# Reading a nanobody interface on a Luteolibacter ester cyclase

The starting design was a 118-residue nanobody (VHH), modelled against an ester cyclase from Luteolibacter.

Target sequence: MSIRTPSEVGRLWFGDMWNKRDTDLLRELMAPDATGIFEGGRTMTGPDDFIAFQREFLEAVPDLKVELLKSVSEGDEICVHWRGTGNHCGPGLGCPPSNKDIEFEGVTWLTVKNGQIVAGQDFWNQGGLMQHVGAV

Starting nanobody: EVQLVESGGGLVQPGGSLRLSCAASGYTFSDLIMGWYRQAPGKGREFVAAIYTDGRTKYADSVKGRFTISRDNSKNTVYLQMNSLRAEDTAVYYCAAFIPYRLLGKYWGQGTQVTVSS

The two are predicted to dock like this:
């Protein structure tokens, strides 16, 4: 059985998983007890929590596209620089729909073991995005 | 955790009026963006109106001039005054709250039915 490398996992996560809304692929790529750190230190555990997060984000930005810009990996670790684009036509991102086009970038640090994400953390300018859409 | 309780729905004739209320708890109300959405049978949930923390308001084009959103921070309550009601306004109306600067800070009430019928 071929085991996906951290680079392959990162490419699929920030590609087909997000862009095809592929929750089956999400469950393949993420360990059942994987942990994520999000928004103010809030943790998520496992694929179901990430599917719920993805659903909420896509409710706010139904046409979201994610692009992998660059990545670096070493051992079990991969760091991915990505860009998201879309239109804020649904509720979310801290406010009612703004109908503004959005573009934002970030970096995600993932730990990948046996072809699956076991831990991850995002670093991005969430506050800037929310100011752009008028949440404040 | 933000909790929202709607009231004021009911049956009304075309041309009539209703006032919906939504009481909020579990967060500092003056820091919430409040809104109203509605869902008609067989349709998706659609935006109706919102009121921001600074008092700015937004309305869907279909309700402008007929509906007014307002808030009373001393009562932790948002209101939707609905005038000149039409059959197409028939829906379950949902109160919404948003915590600014929180990606996952969106909360919904359980809804109150508004029916406009002769």
């Amino acid at each position: 059985m071929s085991i996906r490398t951290p680079s392959e996992v990162g490419r699929l996560w920030f590609g087909d998983m997000w862009n095809k809304r592929d929750t089956d692929l999400l469950r393949e790529l993420m360990a059942p007890d994987a942990t994520g750190i999000f928004e103010g230190g809030r943790t998520m555990t496992g694929p179901d929590d990430f599917i719920a997060f993805q659903r909420e984000f896509l409710e706010a930005v139904p046409d979201l596209k994610v692009e992998l810009l660059k990545s670096v990996s070493e051992g079990d670790e991969i760091c991915v620089h990505w860009r998201g684009t879309g239109n804020h036509c649904g509720p979310g991102l801290g406010c009612p729909p703004s109908n503004k086009d959005i573009e934002f970038e970030g970096v995600t640090w993932l730990t990948v073991k046996n072809g699956q994400i076991v831990a991850g953390q995002d670093f991005w300018n969430q506050g800037g995005l929310m100011q752009h859409v008028g949440a404040v | 955790e933000v909790q929202l309780v709607e009231s004021g729905g009911g049956l009304v004739q075309p041309g009539g009026s209703l006032r919906l209320s939504c009481a909020a708890s579990g967060y500092t109300f003056s820091d919430l963006i409040m809104g109203w959405y509605r869902q008609a049978p067989g349709k998706g949930r659609e935006f109706v109106a919102a009121i921001y923390t600074d008092g700015r308001t937004k309305y869907a084009d279909s309700v402008k001039g007929r509906f007014t959103i307002s808030r009373d921070n001393s009562k932790n309550t948002v209101y939707l005054q609905m005038n000149s009601l039409r059959a197409e306004d028939t829906a379950v109306y949902y109160c919404a709250a948003f915590i600014p600067y929180r990606l996952l800070g969106k909360y919904w009430g359980q809804g109150t039915q508004v029916t406009v019928s002769s």

Numbering runs sequentially along each chain, not by an antibody scheme. The nanobody sat across two neighboring surfaces. Its I33 (CDR1), A50 and Y52 (CDR2), F98 (CDR3), and framework residues Y37 and W108 gathered around a target loop spanning P91 to P96. Further along CDR3, L103 and L104 lay against a largely hydrophobic patch that included target F38, F53, F57 and W124, with binder Y101 and K106 on either side.

All structures here were predicted, and every effect on binding came from a computed assessment of the interface rather than a measurement. Each trial modified the incumbent, meaning the best design up to that point.

## Trial 1: K106L

K106L, in CDR3, scored level with the starting design, which remained the incumbent. The lysine had formed a salt bridge with target E59 and a hydrogen bond to the backbone of target P91. Leucine gave up both but still rested against P91, suggesting that the polar bonds brought little net benefit, as often happens when water competes for them.

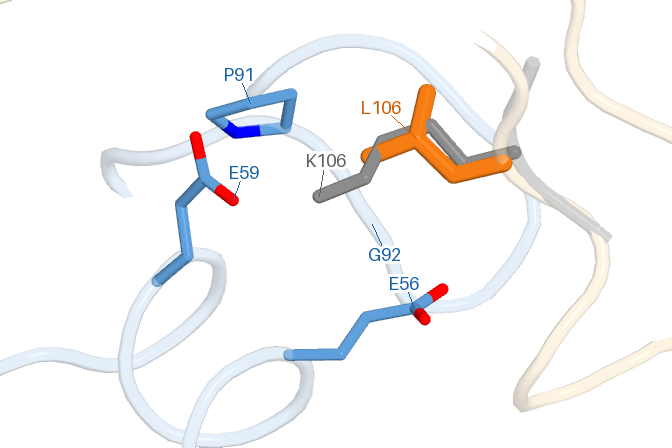
K106L beside target E56, E59 and P91, with the old side chain in gray, the new one in orange and target residues in blue. The close-ups each come from a single predicted structure, whose polar contacts are dashed; a bond that most other predictions lack is treated as absent in the text.

## Trial 2: Y52P+Y101R

Y52P+Y101R, spanning CDR2 and CDR3, was predicted to be severely damaging and was dropped. Binder Y52 had leaned on target P96, while Y101 had contacted target M130 and V136 and made a backbone hydrogen bond to Q126. The variant could not be placed reliably, so its contacts were unknown. Proline may have distorted CDR2, or arginine may have suited its nonpolar neighbors poorly.

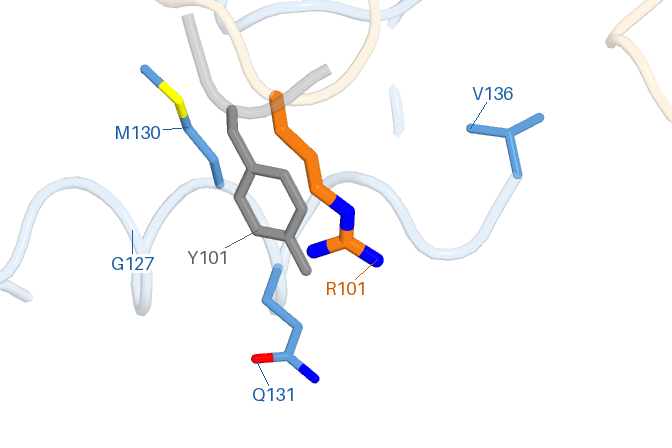
The Y101R substitution near target M130, Q131 and V136.

## Trial 3: L104Q

L104Q, in CDR3, left predicted binding essentially unchanged and was not kept. Glutamine preserved leucine's contacts with target F53 and E56 but lost F38. The position apparently accepted a polar group, provided the side chain was long enough to lie against the target helix.

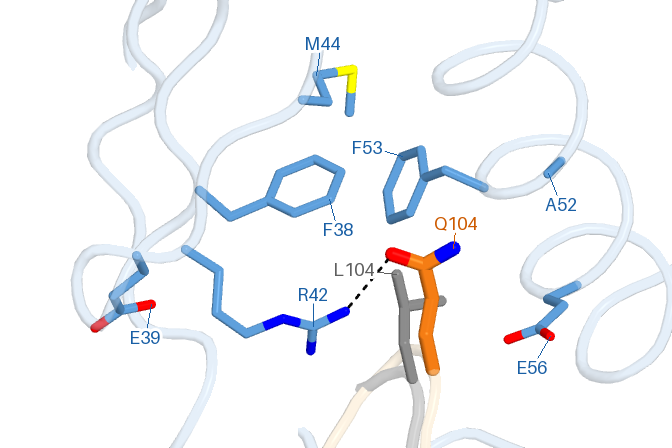
L104Q among target F38, R42, F53 and E56.

## Trial 4: Y101E

The CDR3 substitution Y101E was predicted to be tolerated, without displacing the incumbent. Glutamate only grazed the tyrosine's former partners, target Q126, M130 and V136. Binder L103 also lost target M130, and W108 lost P91, while binder P100 gained target A135. The aromatic ring at 101 therefore seemed dispensable.

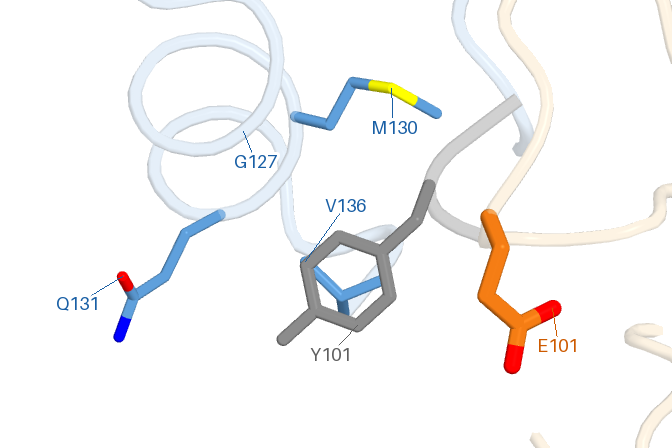
Y101E facing target M130, Q131 and V136.

## Trial 5: L104G

L104G scored below the incumbent and was discarded. Without a side chain, this position left target F38 and F53 and scarcely reached E56. A new hydrogen bond from binder R56 to the backbone of target G134 did not make up the difference. Given the neutral glutamine result, the likely costs were lost packing against F53 and a more flexible CDR3.

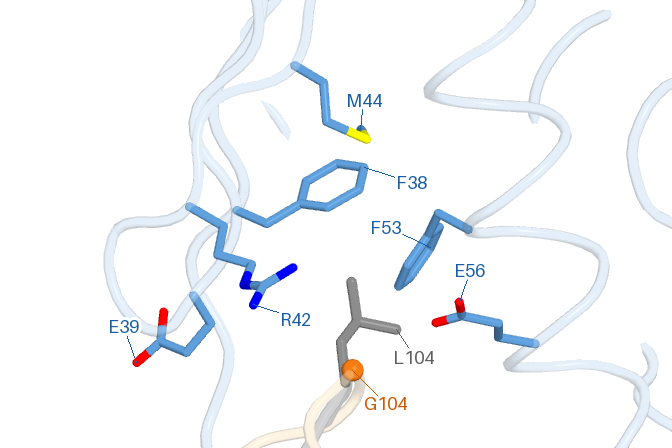
L104G opposite target F38, F53 and E56.

## Trial 6: I33L

I33L, in CDR1, was computed to be unfavorable, so isoleucine stayed. Leucine retained target C95 and P96 but lost A135. Elsewhere, binder Y37 gained target P97 and binder L103 lost target M130. Because the two side chains are similarly hydrophobic isomers, shape was the more plausible cause: moving the branch point may have spoiled the fit.

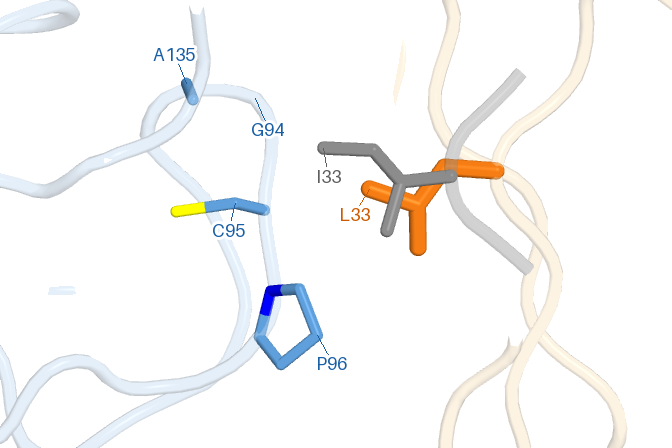
I33L next to target C95, P96 and A135.

## Trial 7: F98L

F98L, in CDR3, outperformed the starting design in silico and became the incumbent. Phenylalanine had spanned target P91, G94, C95 and P96, whereas leucine touched only C95 and P96. Binder framework residues Y37 and F47 now both reached target P97.

There were losses too: binder I33 left target C95, L103 left target F53, and Y101 lost its backbone hydrogen bond to target Q126. The smaller side chain may have let the target loop settle against the framework, although the contacts alone did not establish why the trade paid off.

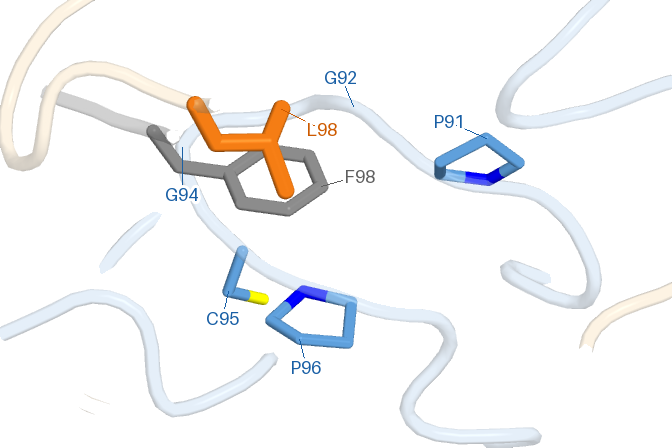
F98L against target P91, G94, C95 and P96.

## Trial 8: K106V

K106V made no appreciable computed difference, and the F98L design stood. In that incumbent, lysine had contacted target E56, E59 and P91, with polar bonds to each. Valine kept only nonpolar contact with P91. Binder L103 gained backbone-to-backbone hydrogen bonds with target L93 and G94, and L104 reached target F57, while L98 lost target P96. These adjustments may have offset the missing salt bridge.

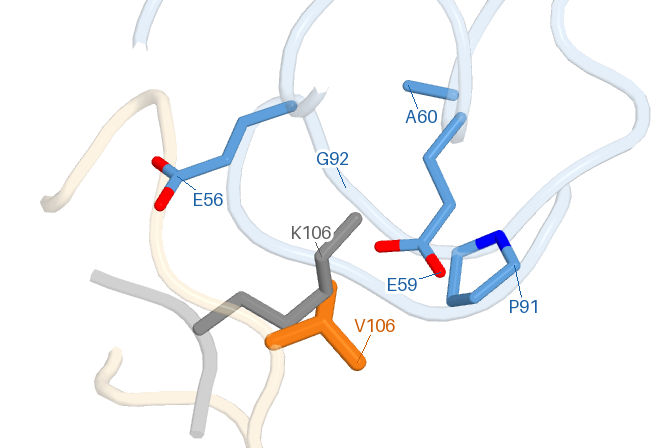
K106V near target E56, E59 and P91.

## Trial 9: L103K+L104I

The CDR3 variant L103K+L104I was expected to be a much weaker binder and was set aside. Binder L103 had nestled against target L93, W124 and Q126, and L104 against target F38, R42, F53 and E56. No trustworthy arrangement emerged for the new complex. Burying a lysine charge among hydrophobic groups was a plausible penalty, but the β-branched isoleucine could also have contributed.

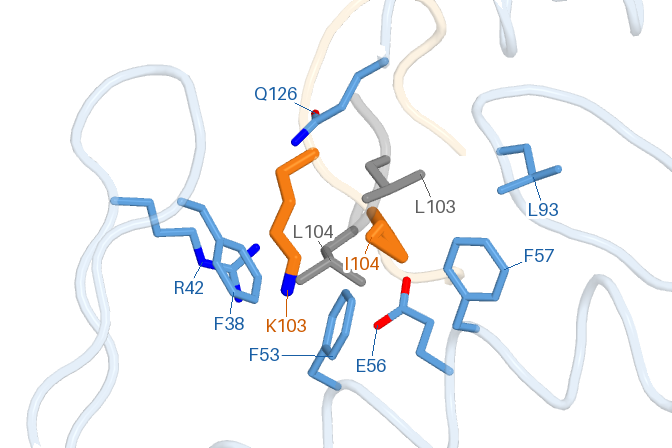
L103K+L104I laid onto the incumbent's pose, with target F38, F53, F57 and L93.

## Trial 10: L98N

L98N underperformed in silico, and leucine was retained. Asparagine kept target C95 but exchanged P96 for G94. Binder F47 picked up target P96, while K106 lost its packing against target E56. Asparagine is close to leucine in shape but polar, so this part of the target loop appeared to prefer a hydrocarbon partner.

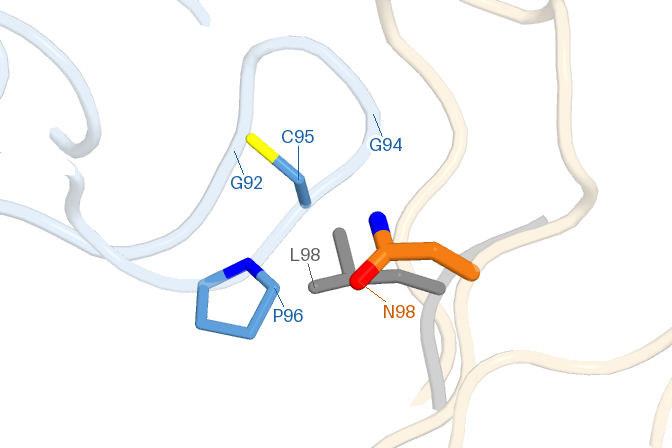
L98N alongside target G94, C95 and P96.

## Trial 11: L98D+Y101R

L98D+Y101R scored below the incumbent and was not carried forward. Like asparagine, aspartate touched target G94 and C95 instead of C95 and P96. Arginine merely brushed target M130 and V136, where tyrosine had rested on V136. Binder K106 lost its E59 salt bridge, P91 hydrogen bond and E56 packing on the target, although F47 gained target P96 and L103 a backbone hydrogen bond with target L93. The result fitted a nonpolar preference at 98, without isolating either substitution.

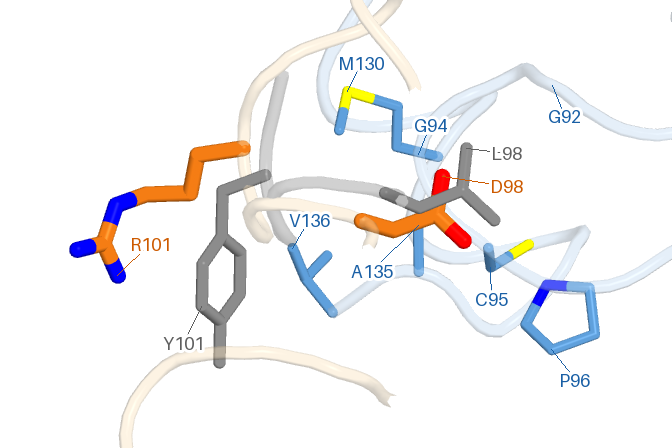
L98D+Y101R with target G94, C95, P96, M130 and V136.

## Trial 12: L104M+K106L

L104M+K106L was computed to be favorable, and both substitutions joined F98L in the incumbent. Methionine kept target F38, F53 and E56, exchanged R42 for A52, and added a backbone hydrogen bond to E39. Leucine at 106 gave up lysine's salt bridge and its hydrogen bond to target P91, yet still lay against E56, E59 and P91 and kept the backbone hydrogen bond to E56. Binder L103 regained target F53 and lost L93.

Flexible methionine may have fitted the aromatic patch more closely. K106L alone had been neutral, but in an earlier background, so the gain could be assigned only to the pair.

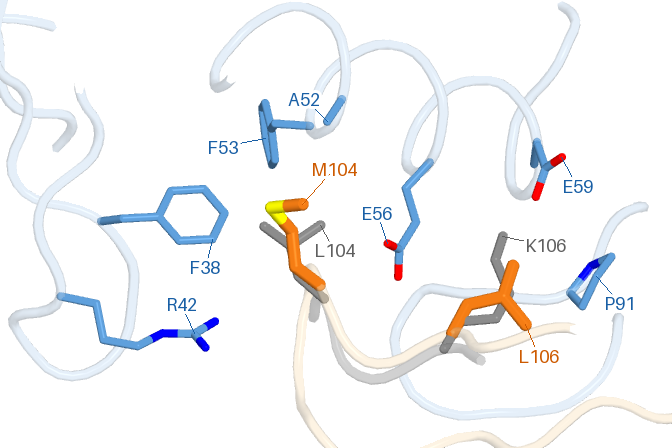
L104M+K106L along target F38, A52, F53, E56, E59 and P91.

## Trial 13: P100Y

P100Y, in CDR3, scored far below the incumbent and was rejected. Proline had made only glancing contact with target G94, and the tyrosine variant gave no dependable binding geometry. Proline restricts the backbone and may have held CDR3 in shape; alternatively, there may have been no room for a large ring.

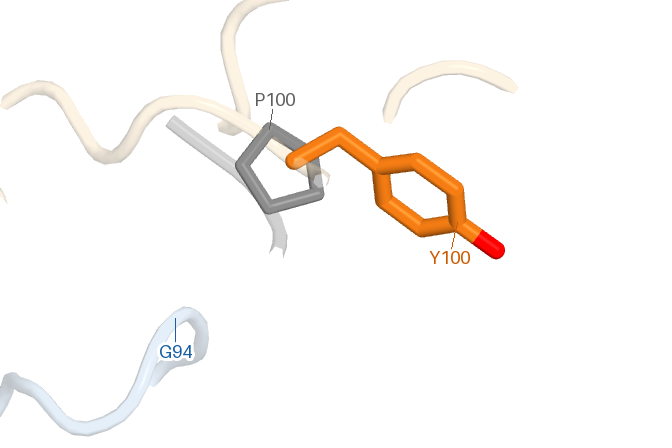
P100Y superimposed on the incumbent's pose, near target G94.

## Trial 14: I33Y

I33Y was predicted to be advantageous and entered the incumbent. Isoleucine had by then touched only target P96, whereas tyrosine extended along G94, C95 and P96. Binder L98 also gained target P91 and G92. A flat ring can lie closely against the backbone exposed at a glycine, which may explain why tyrosine helped where leucine, in the starting design, had not.

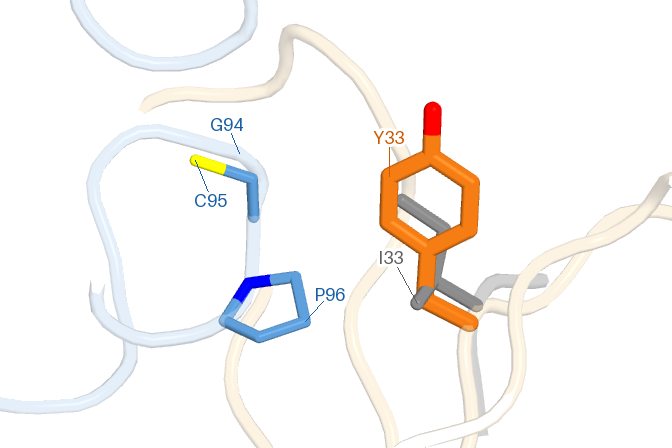
I33Y beside target G94, C95 and P96.

## Trial 15: Y101D

Y101D scored on a par with the incumbent, which kept its tyrosine. The ring had rested against target M130, while aspartate only skimmed M130 and G94. As with glutamate, losing that packing had little computed cost, suggesting that position 101 was peripheral.

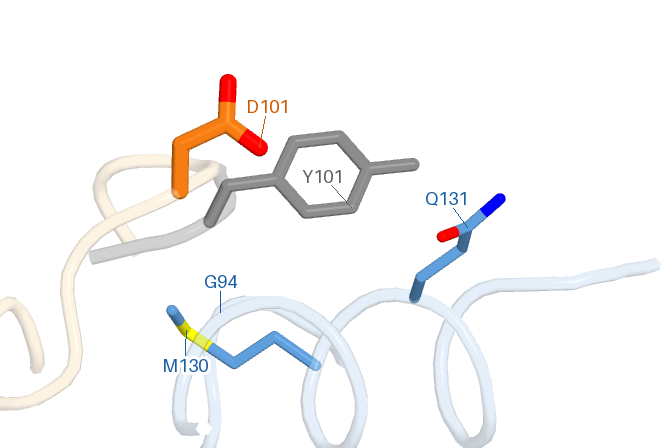
Y101D near target G94, M130 and Q131.

## Trial 16: G105A+L106R

The CDR3 pair G105A+L106R was computed to be strongly unfavorable and was dropped. Alanine lost the backbone hydrogen bond that glycine had made to target E56. Arginine still contacted target E56, E59 and P91, adding a salt bridge to E59 and a hydrogen bond to the P91 backbone, but it lacked leucine's backbone bond to E56. Binder L98 lost target P91, and W108 lost target E59.

Glycine may have permitted a backbone conformation that alanine could not, though neither substitution was tested alone. Restoring the salt bridge did not rescue the pair.

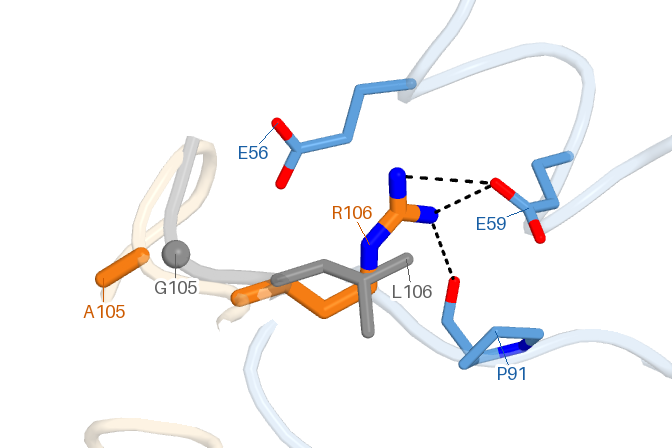
G105A+L106R facing target E56, E59 and P91.

## Trial 17: L98Y+L106F

L98Y+L106F underperformed by a wide margin in silico, leaving the incumbent in place. Tyrosine kept target C95 and P96 and gained G94, but lost P91 and G92. Phenylalanine retained only target P91, giving up E59 and both the packing and backbone bond at E56.

Binder Y33 lost target G94 and P96 while gaining a hydrogen bond to the A135 backbone, and Y101 lost target M130. New contacts from binder F47 and L103 to target P96 and L93, respectively, did not compensate. Together, the larger rings probably crowded the interface.

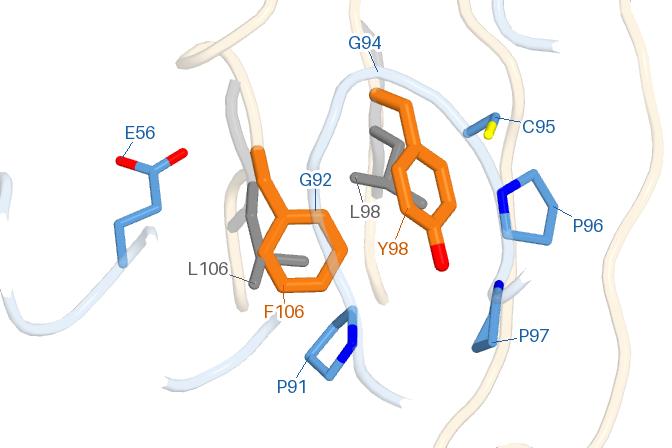
L98Y+L106F with target E56, P91, G94, C95 and P96.

## The final design and what the target wants

The best design was the incumbent from trial 14, carrying I33Y+F98L+L104M+K106L. It scored far above the start, and its interface was predicted with confidence.

Final nanobody: EVQLVESGGGLVQPGGSLRLSCAASGYTFSDLYMGWYRQAPGKGREFVAAIYTDGRTKYADSVKGRFTISRDNSKNTVYLQMNSLRAEDTAVYYCAALIPYRLMGLYWGQGTQVTVSS

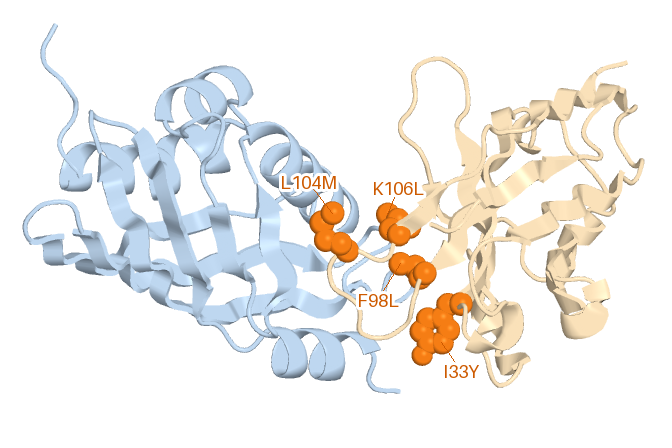
The final complex, with the target in pale blue, the binder in pale orange and the side chains that differ from the start as orange spheres.

Along the target loop from P91 to P97, the predictions favored a close, largely nonpolar fit: tyrosine at binder position 33 and leucine at 98, supported by Y37, F47, A50 and Y52. At 98, leucine was preferred to both the larger phenylalanine and the polar asparagine.

At the target's aromatic patch, they favored hydrophobic CDR3 side chains, with binder L103 against target F53, F57 and W124, and M104 against target F38, A52, F53 and E56. Binder G105 and L106 held target E56 through backbone hydrogen bonds. Position 106 did not need a salt bridge, and 101 tolerated acidic residues.

The predictions argued against removing the side chain at binder position 104, placing leucine at 33, or replacing P100 with tyrosine. Proline at 52, aspartate at 98, arginine at 101, lysine at 103, alanine at 105 and paired aromatics at 98 and 106 also merited caution, although each was seen only in a combined substitution.